The target is the Rha family transcriptional regulator from Yersinia ruckeri.

Target sequence: MELTTQAMMSSKEIAELTNKRRADVHSDIKNMLHQLYEVDGGNLHHVKNQIVKLHSGVSVSFDNRGYIAEYLLDYEHSECLVTGYDAKRRMAVIKRWRELETIVLEKPHSLLSLEQAKFGLALWVESCEKLNLSHASKLQGLRNLQKAAGLPDLFPDAEPSPTNTKPPAPAPARQPA

Starting binder: GKTITATFIIPAGLVRFALRFLRQQLNQASPIENGKRVRFRIRLEPDDDPPDGDYGPDYYKLTITKEEDDN

Folding the sequences together gives this model.
């Protein structure tokens, strides 16, 4: 087994991104799986296991009552699912996967979310000040946080400075995530 | 030895991340800070104002203690 966590998107997250009812997303997934693999998705509610792998890149979890709690889809199946959605819904899911793919290229574990990175930065800076930690310890933690967040090298080895890493190039079209 | 504490209020959804990150940084640190040996402890406890309905606290109090050795 690889030590890396394979990226999966839950049906709950898809419902939130697309502003669809979770039940409607589950029905869409059942139809997709039936069309792709001729699997009888309607019989899945009889399985009492809490998590069942249905196919490579497709899993389902069940609640304590035996009903489907959520599906977990890899990139390929998530994209296949949203192909039938309107353009706005489809783009929302595609953009989320683009974020995940950009982040996953070098990590064996999931990268930090933006919320975690912002919180971690504030927490570490304040911890260092309140605990009177050395400047070297402060910089190391900032570098570790930058690496864990998958950010470009904003904190060089000796000095964290955005001005030193800001490209003077005309109009970079991207913003770091 | 000398003891310094830092206390933070952490949203429940960030507690696991905060603990993992702080343990990683503080366990990786040299035992020498500013020329003195140090030890760190991290304590987590619920904030004092739990919501109705027994859903667990929305916030936790996180305390970091740095203890400096005399020698």
């Amino acid at each position: 087994m690889e030590l890396t966590t394979q990226a999966m998107m839950s049906s709950k997250e898809i419902a939130e991104l697309t502003n669809k009812r979770r039940a409607d997303v589950h029905s869409d997934i059942k139809n997709m799986l039936h069309q792709l693999y001729e699997v009888d998705g309607g019989n899945l509610h009889h399985v009492k296991n809490q998590i069942v792998k249905l196919h490579s890149g497709v899993s389902v979890s069940f609640d304590n009552r035996g009903y489907i709690a959520e599906y977990l889809l890899d990139y390929e199946h998530s994209e296949c699912l949203v192909t039938g959605y309107d353009a706005k819904r489809r783009m929302a899911v595609i953009k989320r996967w683009r974020e995940l793919e950009t982040i996953v290229l070098e990590k064996p574990h999931s990268l930090l979310s933006l919320e975690q990175a912002k919180f971690g930065l504030a927490l570490w800076v304040e911890s260092c000040e309140k605990l009177n930690l050395s400047h070297a310890s402060k910089l190391q933690g900032l570098r570790n946080l930058q690496k864990a967040a998958g950010l470009p090298d904003l904190f060089p080895d000796a000095e964290p400075s955005p001005t030193n890493t800001k490209p003077p190039a005309p109009a970079p079209a991207r913003q770091p995530a | 030895g000398k003891t310094i504490t830092a206390t933070f209020i952490i949203p429940a959804g960030l507690v696991r991340f905060a603990l993992r990150f702080l343990r990683q940084q503080l366990n990786q640190a040299s035992p020498i800070e500013n020329g003195k040996r140090v030890r760190f402890r991290i304590r987590l406890e619920p904030d004092d104002d739990p919501p109705d309905g027994d859903y667990g606290p929305d916030y936790y109090k996180l305390t970091i203690t740095k203890e400096e050795d005399d020698n």

Every structure and outcome here is a computational prediction, and none comes from an assay.

## Trial 1: F17I/F40H/I64L

Each trial mutates the template, the best binder so far. Phe17, on its helix, lies against the target's Leu112, Gln116, Phe119 and Gly120. On its strands, Phe40 meets target Leu133 and Ile64 meets Leu131.

The prediction makes this variant far worse at holding the target. It finds no reliable binding position, perhaps because several hydrophobic contacts change at once.

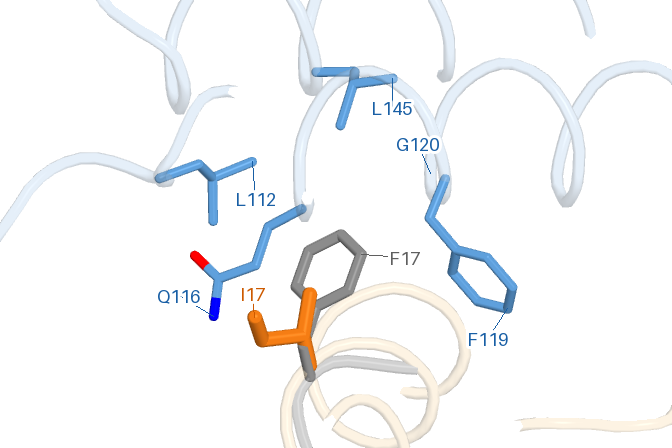
F17I near Leu112, Gln116 and Phe119, with the old side chain gray, the new one orange and target residues blue. Here and below, any dashes link polar atoms that lie close in one sampled model; some don't hold up in repeat predictions, and the text doesn't count them.

## Trial 2: F21Q/I64L/K66L

The helix's Phe21 rests on target Trp124 and Leu145. Ile64 and Lys66 touch target Leu131, and the lysine hydrogen-bonds to the backbone there and at Asn132.

This form is predicted to perform far worse than the template, again without a dependable placement. Glutamine is polar for such an oily site, and leucine cannot replace lysine's hydrogen bonds.

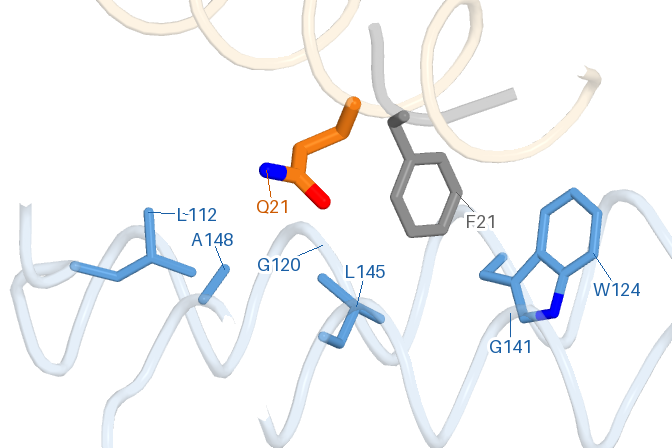
F21Q near target Trp124 and Leu145.

## Trial 3: I10M/F17W/F40Y

Ile10, on the first strand, shares target Phe119 with Phe17, while Phe40 touches target Leu133.

The model flags an affinity loss. Met10 and Tyr40 keep their partners, and Trp17 trades Gln116 for Leu145. The binder shifts and its Glu33 loses hydrogen bonds to target Ser134 and Ser137, possibly the price of bulkier rings.

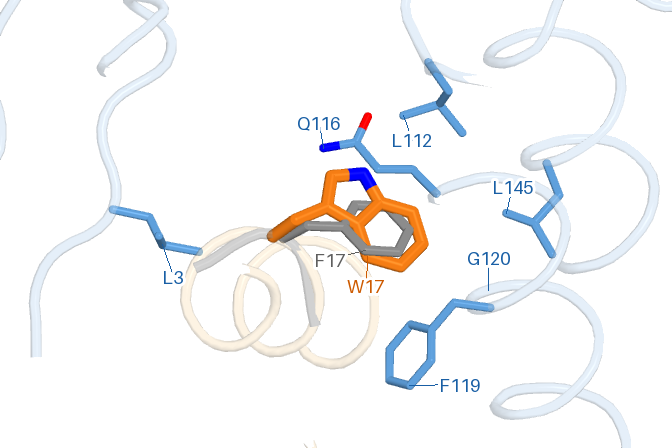
F17W among target Leu112, Phe119 and Leu145.

## Trial 4: I10V/P11I/F21Q

Ile10 leans on target Phe119, which Pro11 only grazes. Phe21 covers target Trp124 and Leu145.

This set is likely a setback. Val10 keeps Phe119, but Ile11 has no lasting partner. Gln21 hydrogen-bonds to the backbone of target Gly120 and leaves both hydrophobic residues, probably a poor exchange.

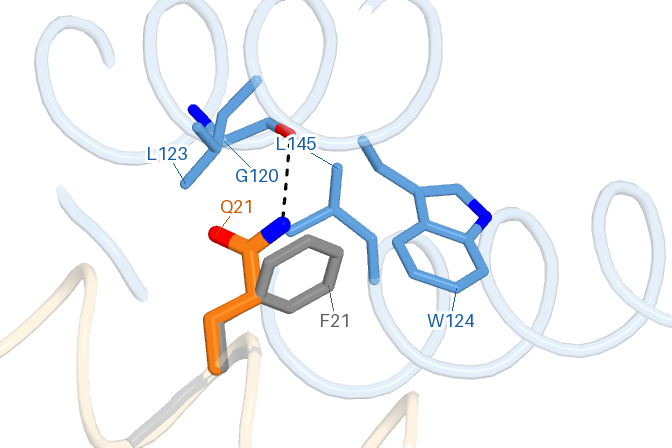
F21Q near target Gly120, Trp124 and Leu145.

## Trial 5: P31E/E45R/D48M

Pro31 in the helix, Glu45 in the second strand and Asp48 in a loop all lack steady contact with the target.

In the model, the variant outperforms the template and replaces it. The new residues make no steady contacts either, so the interface offers little explanation. Removing a proline may steady the helix, though no mutation can be credited alone.

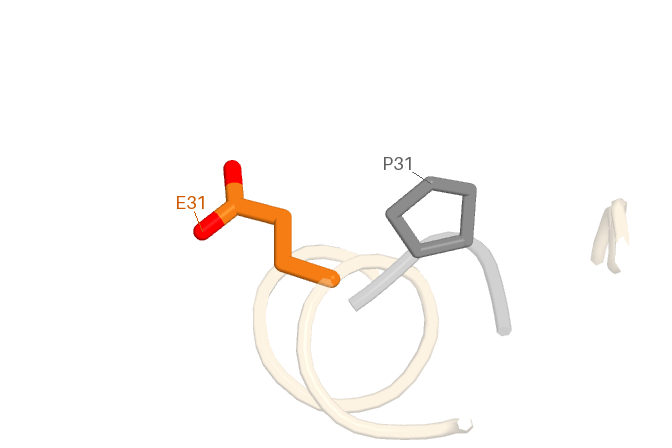
P31E, with no target residue close enough to draw.

## Trial 6: L14K/R20K/F21I

Along the helix, Leu14 touches target Glu115, Gln116 and Phe119, Arg20 forms a salt bridge with Glu2, and Phe21 spans Gly120, Trp124 and Leu145.

These mutations are predicted to leave the binder about as good at holding the target, so the template stays. Lys14 keeps only Phe119, Ile21 only Leu145, and the salt bridge goes. Binder Gln25 gains a backbone hydrogen bond to target Gly141, which may compensate.

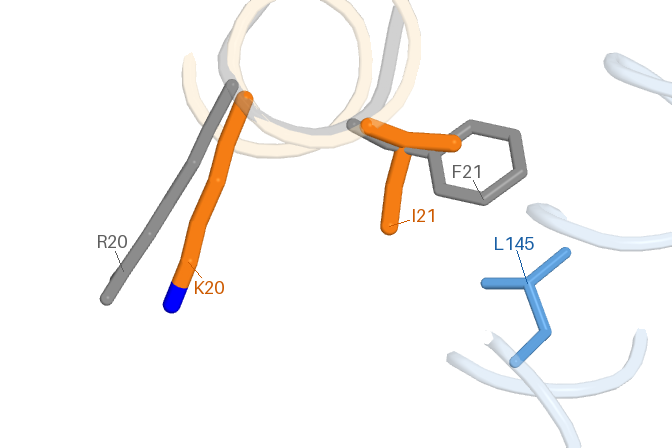
F21I and R20K, with target Leu145.

## Trial 7: Q25N

The helix's Gln25 sits against target Trp124 and Asn144, hydrogen-bonding to the latter.

The asparagine form is predicted to perform better and becomes the template. It keeps the Trp124 contact and the hydrogen bond with one less methylene. The shorter reach seems to let the helix resettle: binder Val15 now meets target Ile103, and Arg16 forms a salt bridge with Glu106.

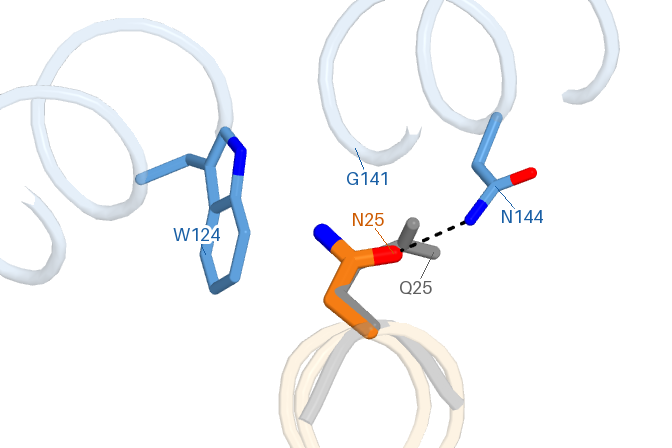
Q25N beside target Trp124, Gly141 and Asn144.

## Trial 8: L22R/Q28D/L44A

On the helix, Leu22 nestles against target Leu123 and Trp124, and Gln28 hydrogen-bonds to Asn144. Leu44 pairs its strand backbone with target Gln6 and Met8.

The prediction points to a large affinity loss. Arg22 adds hydrogen bonds to Leu123's backbone and Ser127, and Asp28 retains Asn144, but Ala44 loses the pairing. Charge in a hydrophobic patch and a weaker strand former are both plausible causes.

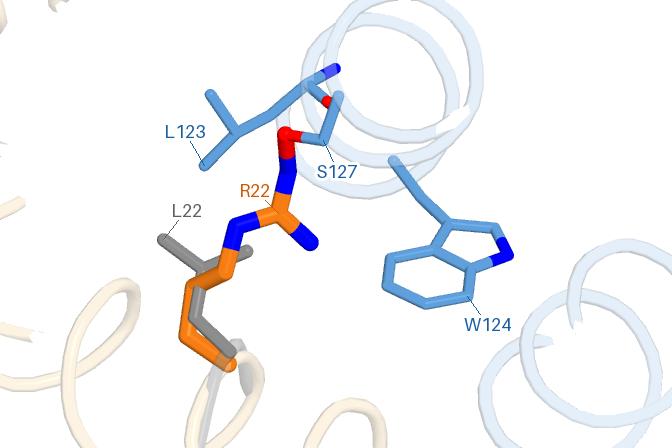
L22R beside target Leu123, Trp124 and Ser127.

## Trial 9: R16Y/F17M/L26K

All three sit on the helix. Arg16 touches target Ile103 and bridges to Glu106, Phe17 meets Leu112, Gln116 and Gly120, and Leu26 rests on Trp124.

This is likely a major setback. Tyr16 and Lys26 lose steady contact, while Met17 swaps Leu112 for Phe119. Giving up a salt bridge and hydrophobic cover together probably loosens the helix's grip.

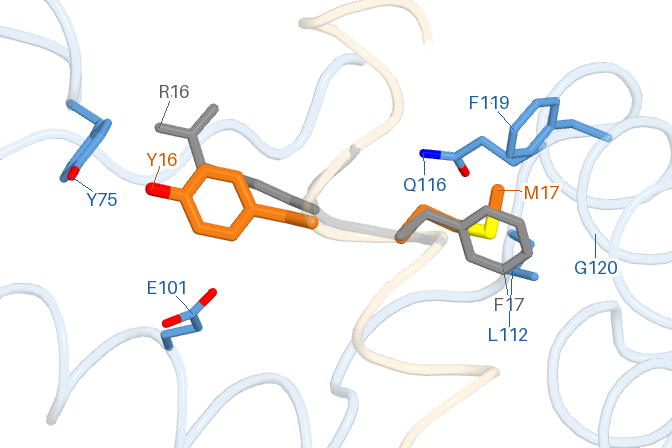
F17M and R16Y, with target Glu101, Leu112, Gln116 and Phe119.

## Trial 10: I10L/R23Y/I42V

Ile10 touches target Phe119. The helix's Arg23 hydrogen-bonds to target Thr5, and the second strand's Ile42 pairs with the backbone of Thr4 and Gln6. Both also touch Leu3.

The variant underperforms the template in the model. Leu10 keeps Phe119, Tyr23 moves to Val104, and Val42 loses its contacts, suggesting a weaker hold on the target's N-terminal strand.

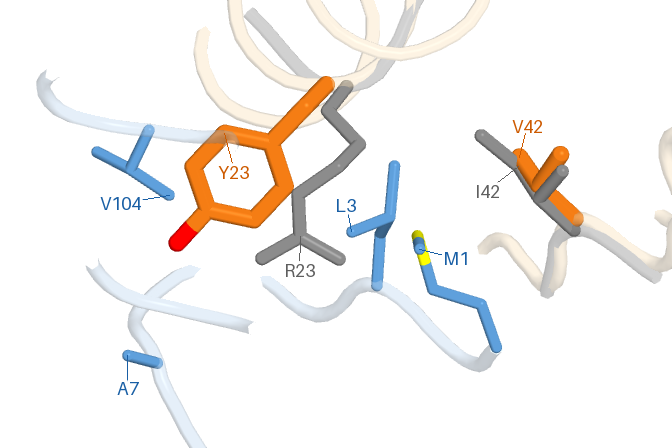
R23Y and I42V, with target Leu3, Ala7 and Val104.

## Trial 11: F8Y/L22Y/A29S

The first strand's Phe8 lies along target Leu123, Glu126, Ser127 and Lys130. Leu22 meets Leu123 and Trp124, and the helix's Ala29 just brushes Ser137.

The prediction has this binder holding the target far less well. Yet both tyrosines hydrogen-bond to Ser127, and Ser29 to Ser137. The added hydroxyls may crowd a snug site, and new hydrogen bonds need not repay the cost of shedding water.

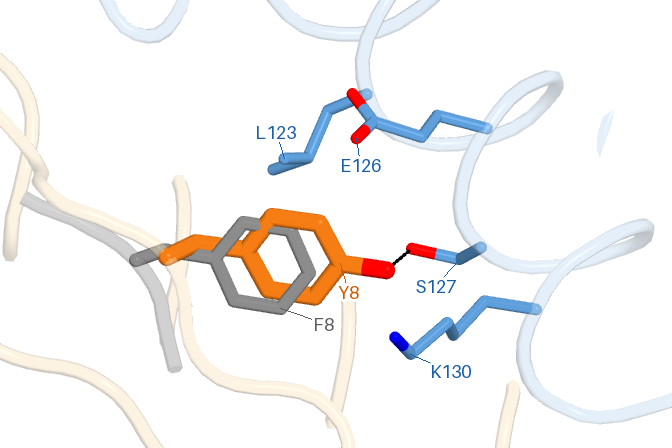
F8Y against target Leu123, Glu126, Ser127 and Lys130.

## Trial 12: F21Q/G56Q/I64Y

Phe21 covers target Gly120, Trp124 and Leu145, and Ile64 touches Leu131. Gly56, in a loop, has no steady partner.

This form is predicted to fare far worse than the template. Gln21 hardly reaches the target, Gln56 finds no partner, and Tyr64 keeps Leu131 while hydrogen-bonding to Ser127. A third loss involving F21Q suggests this site prefers a nonpolar side chain.

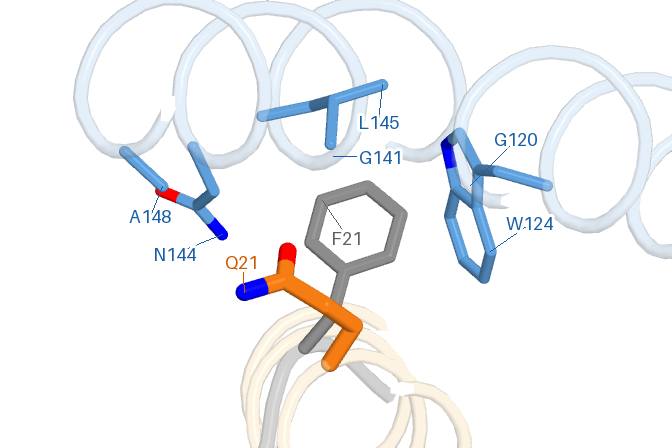
F21Q near target Trp124, Asn144 and Leu145.

## Trial 13: F8H/R23K/I32R

Phe8 stretches from target Leu123 to Lys130. On the helix, Arg23 contacts target Leu3 and Thr5, and Ile32 touches Ser137.

The model signals little change in affinity, and the template stays. His8 keeps Leu123 and Glu126 and hydrogen-bonds to Ser127, while Lys23 and Arg32 contribute little contact. Position 8 apparently tolerates a compact polar ring, so polarity there alone is unlikely to explain trial 11.

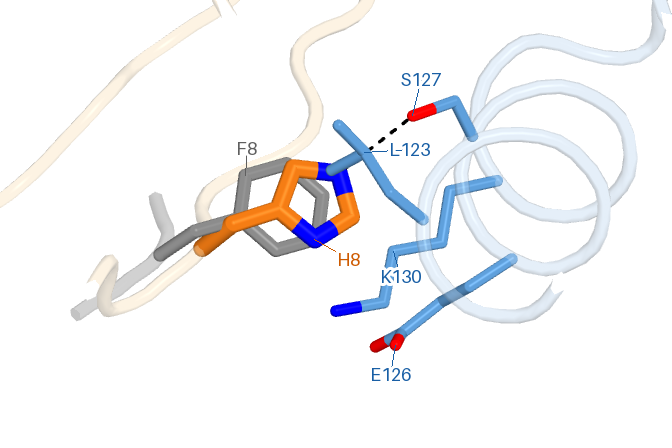
F8H beside target Leu123, Glu126 and Ser127.

## Trial 14: F17S/R23N/M48V

Phe17 meets target Leu112, Gln116 and Gly120, and Arg23 meets Leu3 and Thr5. Met48 by now reaches target Lys12, Glu13 and Glu16.

The combination is likely a step backward. Ser17 keeps only Gln116, Asn23 keeps the Thr5 hydrogen bond, and Val48 loses touch. The smaller side chains probably leave too much surface uncovered.

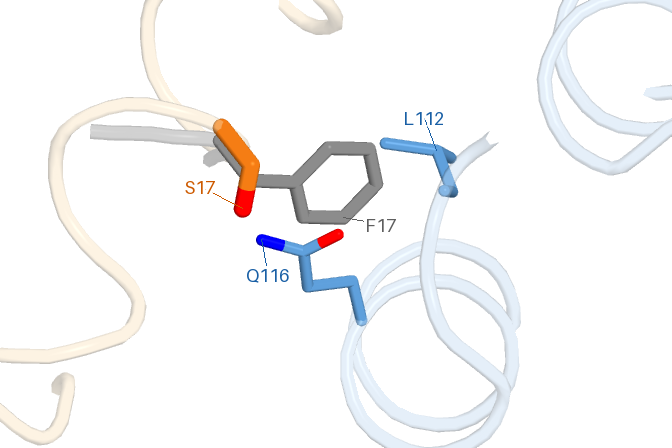
F17S near target Leu112 and Gln116.

## Trial 15: L14M/F21M/N27R

On the helix, Leu14 touches target Glu115, Gln116 and Phe119, and Phe21 touches Gly120, Trp124 and Leu145. Asn27 hydrogen-bonds to the backbone of target Leu3.

The modelled variant outperforms the template and takes its place. Both methionines keep the old partners, Met21 adds Leu123, and Arg27 moves to target Met1. Binder Phe17 also reaches Leu145. Flexible, nonpolar methionine may fit this surface more closely, though the three mutations share the credit.

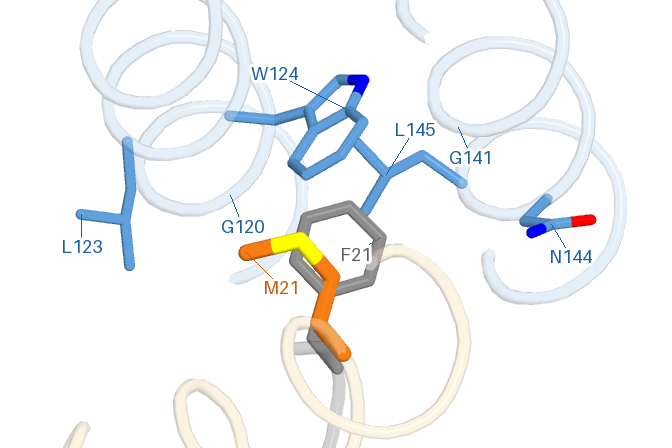
F21M among target Gly120, Leu123, Trp124 and Leu145.

## Trial 16: A18T/R23K/L26M

The helix's Ala18 skims target Phe119 and Leu123, Arg23 hydrogen-bonds to Thr5, and Leu26 touches Leu3 and Trp124.

According to the prediction, these mutations weaken the binder's hold. Thr18 gains Leu123, but Lys23 trades Thr5 for Met1 and Met26 loses Leu3. The binder shifts and Arg16's salt bridge breaks. R23K was tolerated in trial 13, making the other two likelier causes.

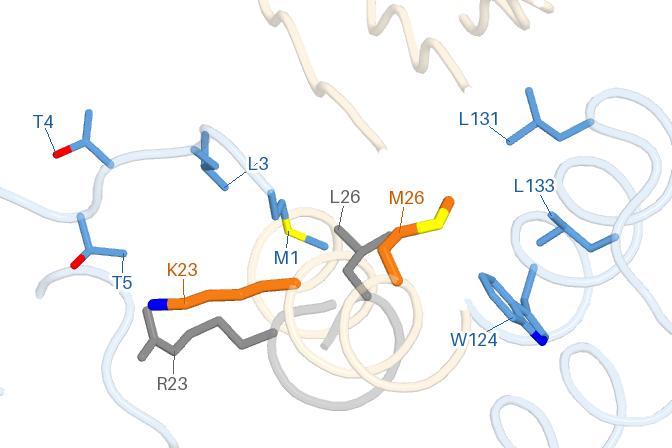
L26M and R23K, with target Met1, Leu3, Thr5 and Trp124.

## Trial 17: E33D/R37H/L44D

The helix's Glu33 touches target Leu133 and hydrogen-bonds to Ser134 and Ser137. Arg37, in a loop, has no steady partner, and Leu44 pairs with the backbone of target Met8.

This form is predicted to perform worse than the template. Asp33 keeps the hydrogen bonds but loses Leu133, and His37 stays unengaged. Asp44, a poor strand former, loses the pairing as alanine did, which may explain the drop.

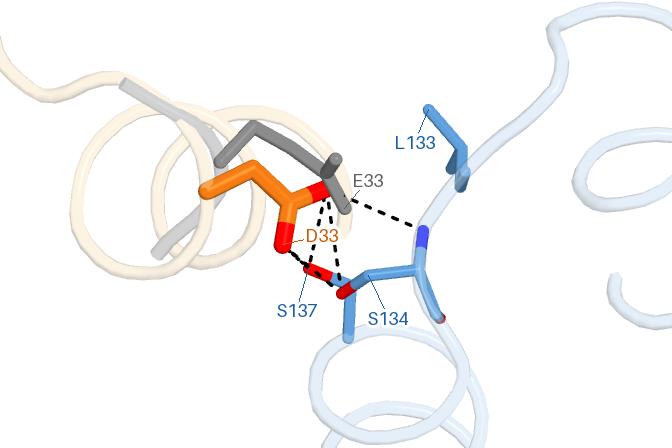
E33D beside target Leu133, Ser134 and Ser137.

## Trial 18: R43T

Arg43, on the second strand, lies against target Met8.

Predicted affinity is about unchanged, so the template stays. Thr43 keeps the contact, suggesting that arginine's charge is dispensable here. Elsewhere, the salt bridges from binder Arg16 and Arg45 give way, while new contacts form around target Ile103 and Val104.

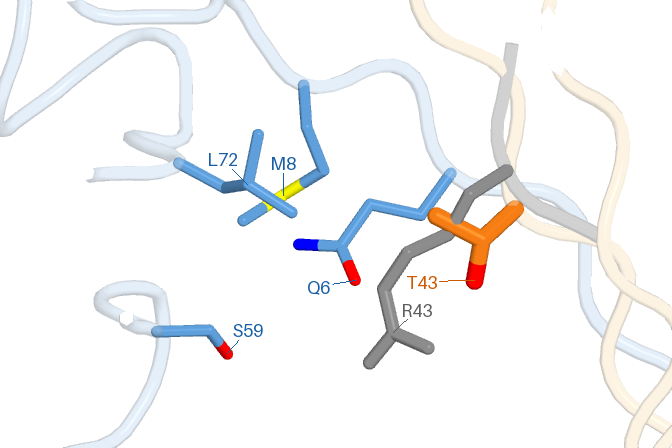
R43T near target Gln6, Met8 and Leu72.

## The best design and its lessons

The best design comes from trial 15 and carries L14M/F21M/Q25N/N27R/P31E/E45R/D48M. It is predicted to bind far better than the start, with a confidently modelled interface.

Final binder: GKTITATFIIPAGMVRFALRMLRQNLRQASEIENGKRVRFRIRLRPDMDPPDGDYGPDYYKLTITKEEDDN

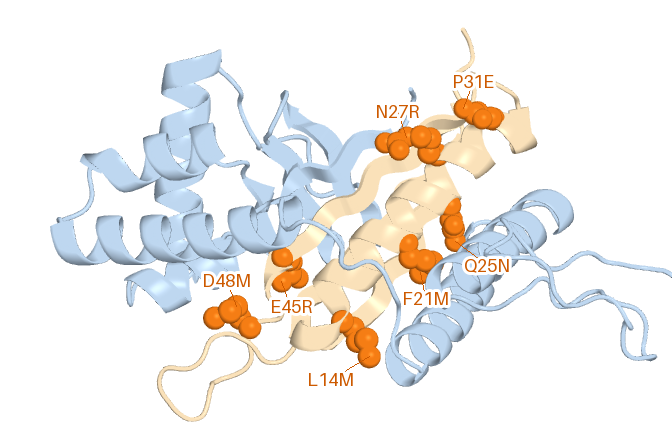
The final complex, with the target pale blue, the binder pale orange and mutated side chains as orange spheres.

The predictions favor a hydrophobic face against the target surface from Leu112 to Trp124, plus Leu145. On the binder, that means Ile10, Phe17, Leu22 and Leu26, with methionine at 14 and 21 and a compact ring at 8. Ile64 and Lys66 hold target Leu131.

Around that face, they favor polar side chains of suitable reach: binder Asn25 for target Asn144, Glu33 for Ser134 and Ser137, and Arg16 for Glu106. The binder's second strand pairs with the target's N-terminal strand, best with Ile42 and Leu44, while position 43 also accepts threonine.

Most mutations came in groups, so individual blame is uncertain. Still, the predictions argue against replacing Phe17, glutamine at 21, bulky polar residues at 22, lysine at 26 and weak strand formers at 44. Extra hydrogen bonds seldom appear to make up for disturbed hydrophobic packing.